The target is thymidine phosphorylase from Methylobacterium, and the sequence used may represent a single domain. The binder is a helical minibinder of 87 residues.

Target sequence: MTTISVQQFCNHAVSAGTISDEDLLVLKREVLPDGLMSREDADLLIALERAVIGSDAFADFLVASVVDFAVWGSRPTGYIDRDVAAWLAASLSGRDGPSAVGARIAMEVVREAESSAESLVAFALEANRRVRDTAQAPRMTFALAA

Starting binder sequence: DDEEDIYLYLFSILEHAHNGFREAKFSGKSSKEEVNRLRNKFKYNLRLFKHYFPDEIDVDVDKLSDDEMFELMDKLYESMIEKYFNA

Computed backbone of the complex, before any changes:
Amino acid sequence: MTTISVQQFCNHAVSAGTISDEDLLVLKREVLPDGLMSREDADLLIALERAVIGSDAFADFLVASVVDFAVWGSRPTGYIDRDVAAWLAASLSGRDGPSAVGARIAMEVVREAESSAESLVAFALEANRRVRDTAQAPRMTFALAA
Amino acid sequence: DDEEDIYLYLFSILEHAHNGFREAKFSGKSSKEEVNRLRNKFKYNLRLFKHYFPDEIDVDVDKLSDDEMFELMDKLYESMIEKYFNA
């Protein structure tokens, strides 16, 4: 039986530049059979999503995994306090702000939690606004360049 | 535009919380603890919605009974439809 760490999975995906359907099966079944178990592993997968090309299926799995870990994986369960909110905001932002998937994670955490610190709600709303504005700008930029 | 996006997002999570609480309360299949957790989630999302849209909710959410919260939700549904689905 081979145990694959989240770090090892991420190193492979970065080297390949993409996350294939087969990679996603490995992630689900061999890397995270019990879901995310630490902030460190969540940080790695969040960073991976920003770094490589992944499918909608990978994005869906990442969102579900991080939401479940953030809301149900720490005490008190169901509740996002200021510490968890700060961790999520930092992890999802990276150096360049949240991706569309990162914004989706923030919004789904707020939706799933019994309650959330105000800072996370504000972060989620701003992340969604930023992603919306970026989607508009790249489309307009490509049209002009063409 | 930003206002509409915020409204519809916060309404959607409020609706999700409402539906979860209503189902748990009336199904008979949820524990008292789970019903109470979902009541708190629904109240929280009503307070969150009021924070961003105080003209929509002019009552103290913390003082509402379950029936009064359901009545408020019906009113909010009507307001949302009028704002964004009528012409």
């Amino acid at each position: 039986m081979t145990t694959i760490s989240v770090q090892q999975f991420c190193n492979h995906a970065v080297s390949a530049g993409t996350i294939s359907d087969e990679d996603l099966l490995v992630l689900k079944r061999e890397v995270l059979p019990d879901g995310l178990m630490s902030r460190e592993d969540a940080d790695l997968l969040i960073a991976l999503e920003r770094a490589v090309i992944g499918s909608d299926a990978f994005a869906d799995f990442l969102v579900a995994s991080v939401v479940d870990f953030a809301v149900w994986g720490s005490r008190p369960t169901g509740y996002i306090d200021r510490d968890v909110a700060a961790w999520l905001a930092a992890s999802l932002s990276g150096r360049d702000g949240p991706s569309a998937v990162g914004a989706r994670i923030a919004m789904e955490v707020v939706r799933e939690a019994e309650s959330s610190a105000e800072s996370l709600v504000a972060f989620a709303l701003e992340a969604n606004r930023r992603v919306r504005d970026t989607a508009q700008a790249p489309r307009m930029t490509f049209a002009l360049a063409a | 535009d930003d206002e509409e996006d915020i409204y519809l997002y916060l309404f959607s999570i409020l609706e999700h919380a409402h539906n979860g609480f209503r189902e748990a309360k009336f199904s008979g299949k949820s524990s008292k603890e789970e019903v109470n957790r979902l009541r708190n989630k629904f109240k929280y999302n009503l307070r969150l919605f009021k924070h961003y849209f105080p003209d929509e909710i002019d009552v103290d959410v913390d003082k509402l009974s379950d029936d009064e919260m359901f009545e408020l939700m019906d009113k909010l549904y009507e307001s949302m439809i009028e704002k964004y689905f009528n012409a």

The target site is mostly helical, comprising Trp72, residues from Ala106 to Glu112, and a face running from Val121 to Asp133. A loop, Ala113 to Ser116, completes it. All structures and effects are computed rather than measured, each effect coming from a comparison of predicted interfaces. Every change is made in the binder and judged against the reference, the best design up to that point.

## Trial 1: position 37

The change p.Arg37Ala shortens a helix 2 residue that rests against target Trp72. Predicted affinity is much lower, and the starting design remains the reference. The variant cannot be placed reliably on the target, which suggests that the long arginine side chain helps to seat the binder.

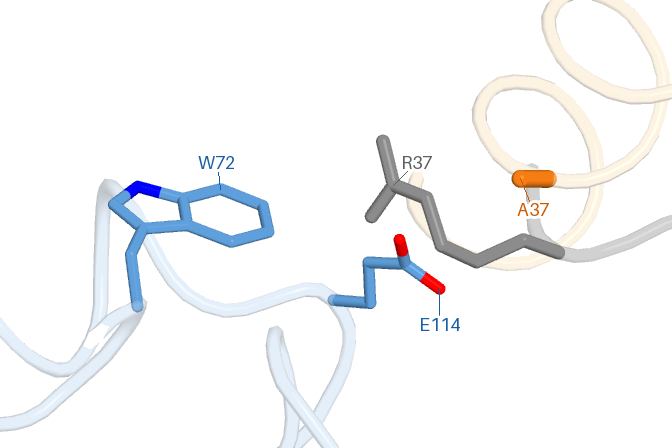
The change p.Arg37Ala with target Trp72 and Glu114, showing the old side chain in gray, the new one in orange and target residues in blue. Dashes in these pictures mark polar contacts in a single prediction; only those that persist from model to model count as bonds in the text.

## Trial 2: position 73

In helix 3, p.Met73Tyr replaces a methionine that has no consistent contact with the target. The change is expected to enhance affinity and is carried forward. Tyrosine finds no stable partner on the target either, so contacts do not explain the gain.

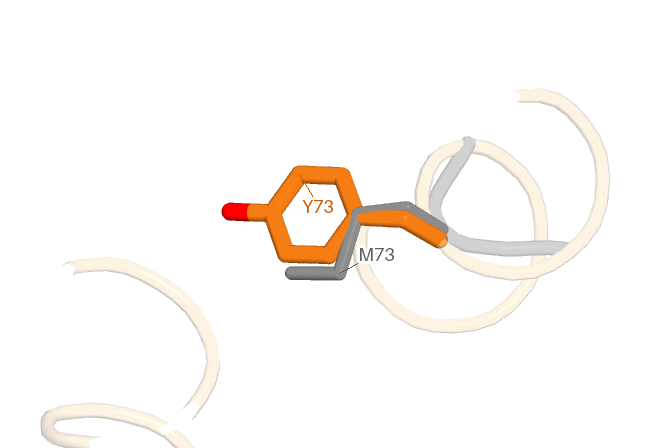
The change p.Met73Tyr, with the old binder overlaid on the new pose and no target residue near enough to draw.

## Trial 3: position 37

With p.Arg37Tyr, an aromatic ring replaces the helix 2 arginine that meets target Trp72. A large reduction in affinity is expected, and arginine stays. The tyrosine touches target Trp72, Gly78 and Glu114 and hydrogen bonds to the Glu114 backbone, while binder Asp5 loses its packing against target Arg132. The added contacts apparently cannot substitute for the charge or flexibility of arginine.

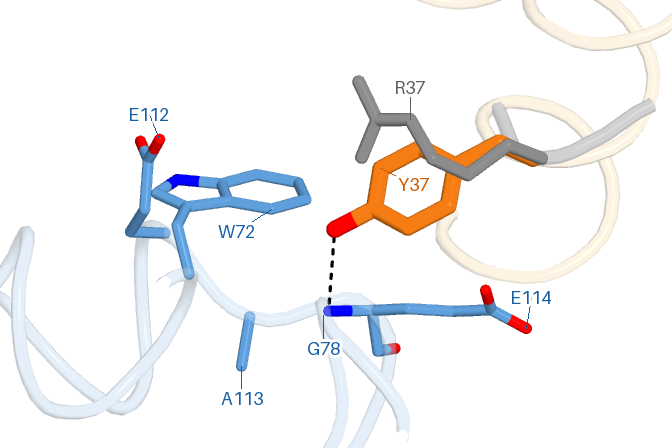
The change p.Arg37Tyr with target Trp72, Gly78, Glu112, Ala113 and Glu114.

## Trial 4: position 47

The change p.Arg47Lys exchanges one basic residue for another at a helix 2 position without persistent target contact. Predicted affinity is lower, so the reference stands. Lysine likewise makes no lasting contact, and the interface offers no clear explanation.

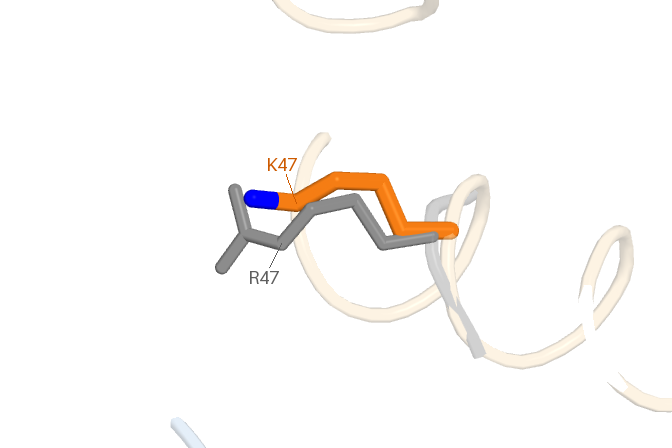
The change p.Arg47Lys, with no target residue close enough to show.

## Trial 5: position 77

Binder Tyr77, in helix 3, does not consistently touch the target, and p.Tyr77Arg gives this position a positive charge. The variant has higher predicted affinity and becomes the reference. Arginine forms no steady contact to account for this, although an indirect effect on the binder's fold or overall charge is possible.

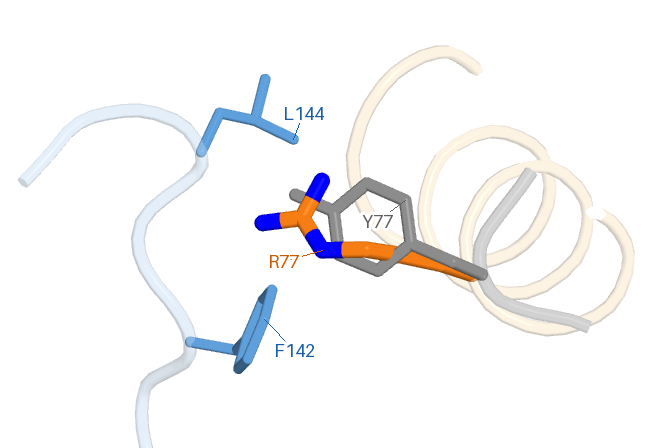
The change p.Tyr77Arg with target Phe142 and Leu144.

## Trial 6: position 13

In helix 1, p.Ile13Arg replaces an isoleucine lying against target Arg111. This is expected to reduce affinity sharply and is not kept. No dependable binding pose emerges. A long, positive side chain probably fits poorly here, where it would crowd a target residue of the same charge.

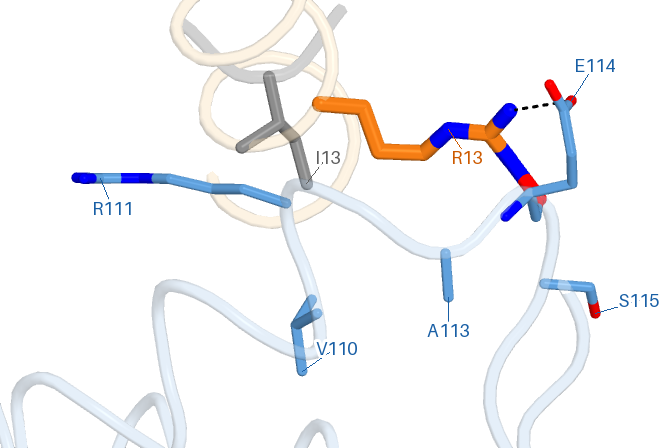
The change p.Ile13Arg with target Val110, Arg111, Ala113, Glu114 and Ser115.

## Trial 7: position 41

The change p.Lys41Gln alters a helix 2 lysine that hydrogen bonds to the backbone of target Arg111 and Glu112 and touches Ala113 and Glu114. Predicted affinity is essentially unchanged, and lysine is retained. Glutamine keeps those bonds and the Glu114 contact, and also bonds to the target Ala113 backbone. Binder Asn40 gains a hydrogen bond to target Glu114, while binder Asp2 loses contact with target Arg129. Donating hydrogen bonds seems to matter more here than charge.

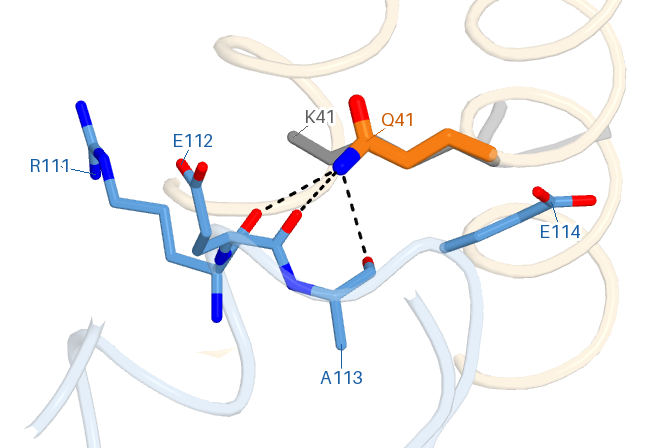
The change p.Lys41Gln with target Arg111, Glu112, Ala113 and Glu114.

## Trial 8: position 1

At the binder's N-terminal loop, p.Asp1Met replaces an aspartate that only grazes target Arg132. Predicted affinity falls steeply, and the change is dropped. Methionine lies against target Leu125 and Arg129, contacts that do not explain the loss. The negative charge may matter, either near the target's arginines or in stabilizing the start of helix 1.

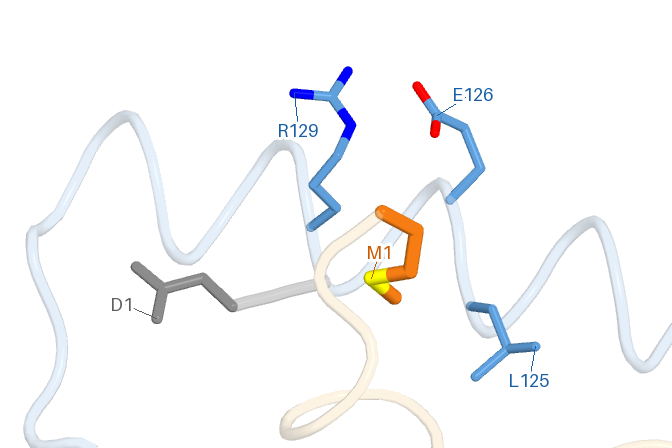
The change p.Asp1Met with target Leu125, Glu126 and Arg129, the old binder overlaid on the new pose.

## Trial 9: position 44

Binder Tyr44, in helix 2, rests on target Ser115 and hydrogen bonds to the Ser116 backbone. Shortening it by p.Tyr44Asn is expected to reduce affinity, so tyrosine stays. Asparagine still touches Ser115 but bonds to the target Glu114 backbone instead, and binder Asp5 no longer packs against target Arg132. The reach and broad ring of tyrosine probably suit this loop better.

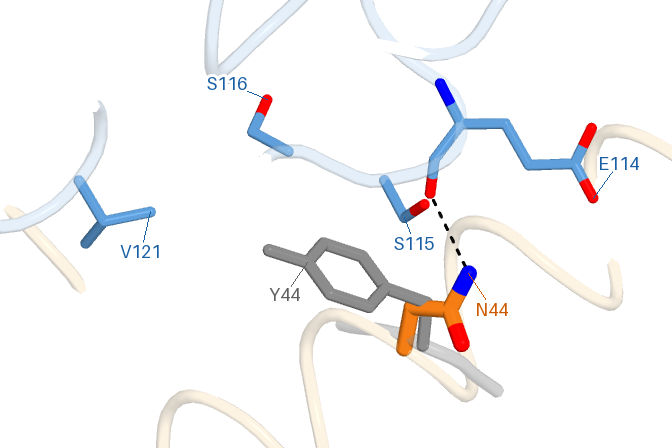
The change p.Tyr44Asn with target Glu114, Ser115, Ser116 and Val121.

## Trial 10: position 13

The change p.Ile13Val trims one carbon from the helix 1 side chain that contacts target Arg111. Predicted affinity is higher, and valine enters the reference. It preserves the contact, while neighboring binder Ser12 gains hydrogen bonds to Arg111 through its backbone and side chain. The smaller nonpolar residue may let that arginine settle closer to the helix.

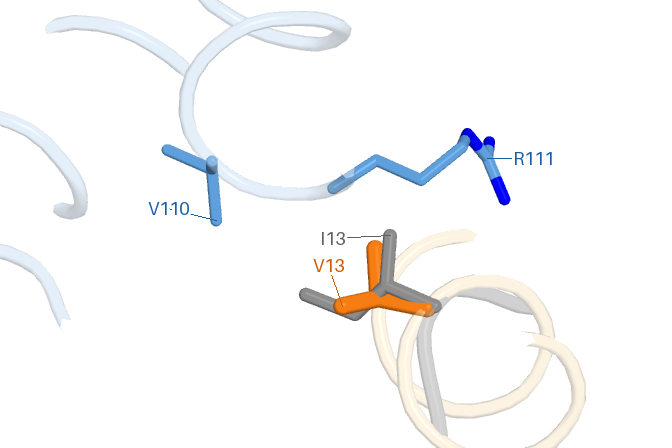
The change p.Ile13Val with target Val110 and Arg111.

## Trial 11: position 37

With p.Arg37Ile, a branched hydrophobic residue replaces the helix 2 arginine beside target Trp72. The result is lower predicted affinity, leaving the reference as it is. Isoleucine contacts target Glu114 in place of Trp72. Like alanine and tyrosine, it lacks a flexible, positively charged side chain, which may be preferred near the acidic Glu114.

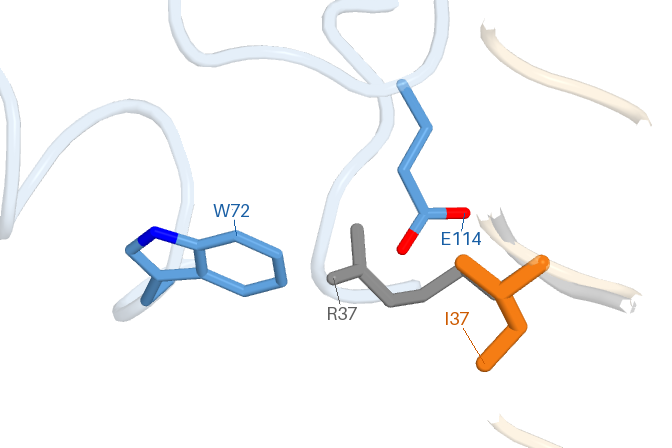
The change p.Arg37Ile with target Trp72 and Glu114.

## Trial 12: position 52

In helix 2, p.Tyr52Val removes a ring that covers target Val121 and Leu125. The change is expected to reduce affinity greatly and is set aside. The binder's placement becomes uncertain, plausibly because valine, although hydrophobic, cannot supply the broad packing surface of the ring.

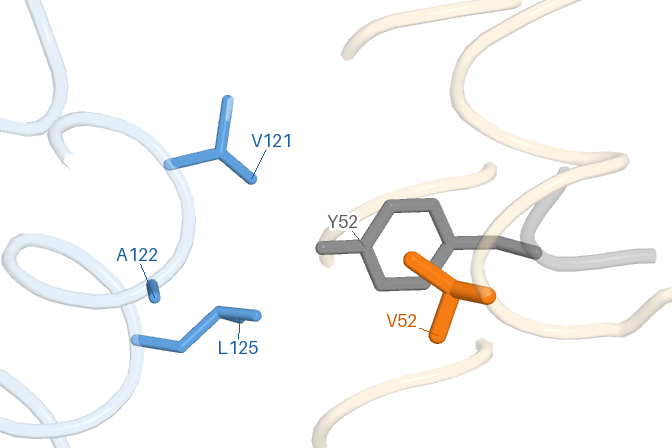
The change p.Tyr52Val with target Val121, Ala122 and Leu125.

## Trial 13: position 12

The change p.Ser12Asp puts an acid where a helix 1 serine hydrogen bonds to target Arg111. Predicted affinity stays about the same, and serine is kept. Aspartate forms a salt bridge with Arg111 and touches target Met107. Binder Tyr9 gains contact with target Ala124 and Asn128, and binder Leu10 with target Leu125. However, Tyr9 loses its bond to the Met107 backbone, and binder Asp2 leaves target Arg129. These gains and losses may cancel.

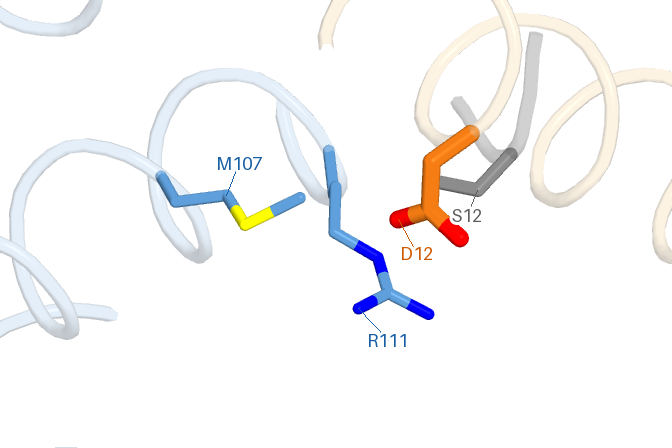
The change p.Ser12Asp with target Met107 and Arg111.

## Trial 14: position 52

With p.Tyr52Arg, a long, charged side chain replaces the helix 2 ring over target Val121 and Leu125. Predicted affinity is far lower, and tyrosine remains. As with valine, no reliable pose is found. Length alone appears insufficient, and this nonpolar patch probably favors a large, uncharged surface.

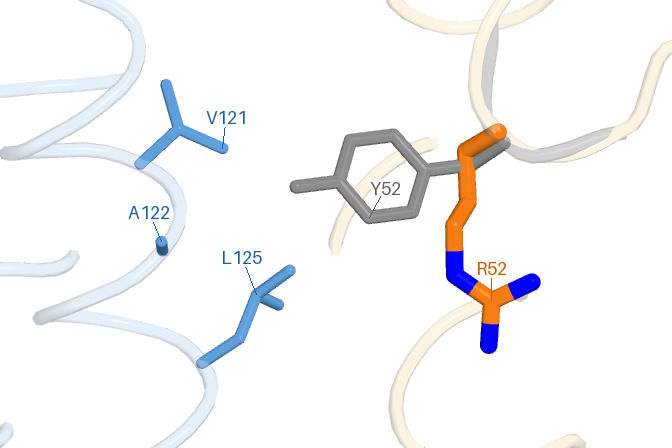
The change p.Tyr52Arg with target Val121, Ala122 and Leu125, the variant overlaid on the earlier design's pose.

## Trial 15: position 5

Binder Asp5, in helix 1, lies against target Arg132 and forms a salt bridge with it. Replacing it by p.Asp5Thr is expected to reduce affinity substantially, so the reference holds. Threonine makes only a hydrogen bond to Arg132. A neutral polar group seems a poor substitute for the charge pair and its accompanying packing.

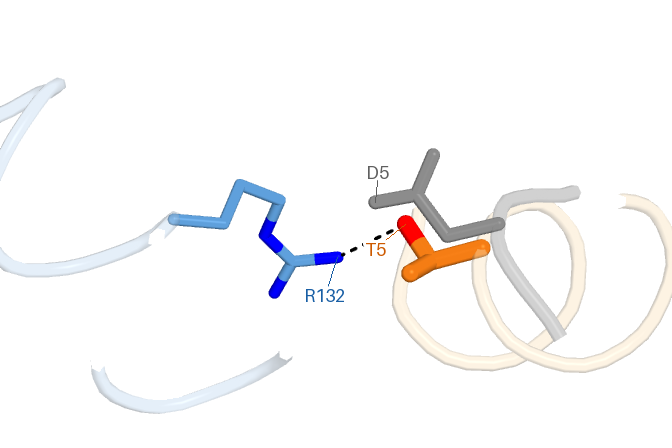
The change p.Asp5Thr with target Arg132.

## Trial 16: position 48

The change p.Leu48Met substitutes an unbranched hydrophobic side chain for the helix 2 leucine touching target Val121. The variant has much lower predicted affinity and is not adopted. Methionine also touches Val121, so the contacts leave the loss unexplained. The branched, less flexible shape of leucine may fit better.

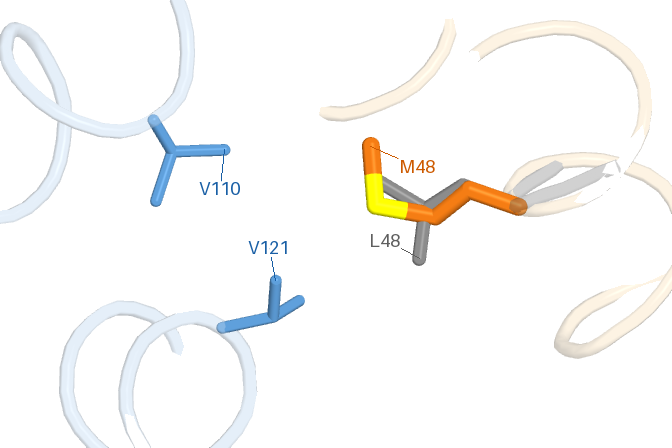
The change p.Leu48Met with target Val110 and Val121.

## Trial 17: position 6

In helix 1, p.Ile6Asp places an acid where isoleucine rests on target Leu125. This is expected to enhance affinity, and the variant becomes the reference. Aspartate maintains that contact and adds a salt bridge to target Arg129. The binder Asp5 backbone gains a hydrogen bond to target Asn128, and binder Tyr9 and Leu10 reach target Ala124 and Leu125, respectively. These additions appear to outweigh the loss of a salt bridge between binder Asp2 and target Arg132.

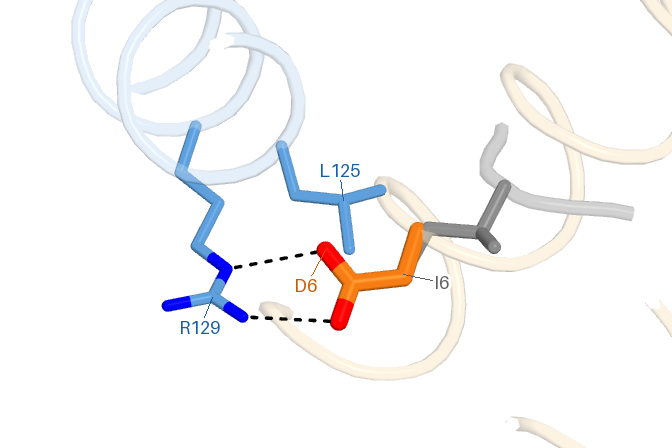
The change p.Ile6Asp with target Leu125 and Arg129.

## Trial 18: position 9

The change p.Tyr9Ile replaces a helix 1 tyrosine that contacts target Met107, Val110, Ala124, Leu125 and Asn128 and hydrogen bonds to the Met107 backbone. Predicted affinity is lower, and tyrosine is retained. Isoleucine loses that bond and the Val110 and Ala124 contacts, and the binder Asp5 backbone loses its bond to Asn128. A new hydrogen bond between binder His51 and target Glu118 apparently does not make up for the missing ring and hydroxyl.

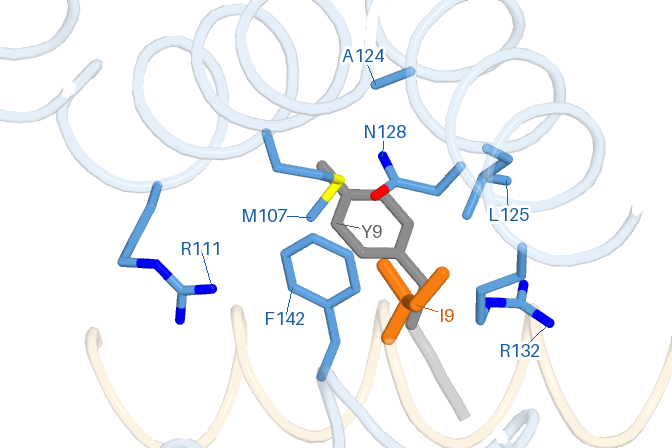
The change p.Tyr9Ile with target residues including Met107, Ala124, Leu125 and Asn128.

## Final design and site preferences

The best design overall is that of trial 17, carrying p.Ile6Asp + p.Ile13Val + p.Met73Tyr + p.Tyr77Arg. Its predicted affinity is much higher than that of the starting design, and its interface is modelled with confidence.

Final binder sequence: DDEEDDYLYLFSVLEHAHNGFREAKFSGKSSKEEVNRLRNKFKYNLRLFKHYFPDEIDVDVDKLSDDEMFELYDKLRESMIEKYFNA

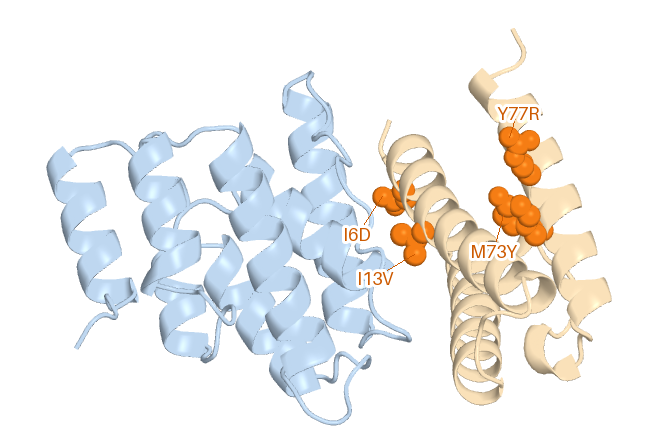
The whole final complex, with the target in pale blue, the binder in pale orange and side chains that differ from the start as orange spheres.

The predictions favor an interface carried by binder helices 1 and 2, beginning with an acidic N-terminal segment. Binder Asp5 and Asp6 pair with target Arg132 and Arg129, respectively, and aspartate is preferred to methionine at position 1. Further along, binder Tyr9 combines broad packing with a hydrogen bond to the target backbone. Beside target Arg111, binder position 13 does best with a small nonpolar valine, while position 12 accepts serine or aspartate.

On helix 2, the predictions favor arginine at position 37, a hydrogen bond donor such as lysine or glutamine at 41, and tyrosine at 44, all facing the target loop. Binder Leu48 and Tyr52 provide branched and aromatic surfaces for the nonpolar patch at target Val121 and Leu125. Binder Arg47, Tyr73 and Arg77 are also preferred, for reasons the contacts do not reveal.

The predictions argue against removing the interface tyrosines, neutralizing positions 1, 5 or 37, putting arginine at 13 or 52, and using methionine at 48. Extra contacts alone are an unreliable guide, since tyrosine at 37 and methionine at 1 both touch more of the target yet give much lower predicted affinity.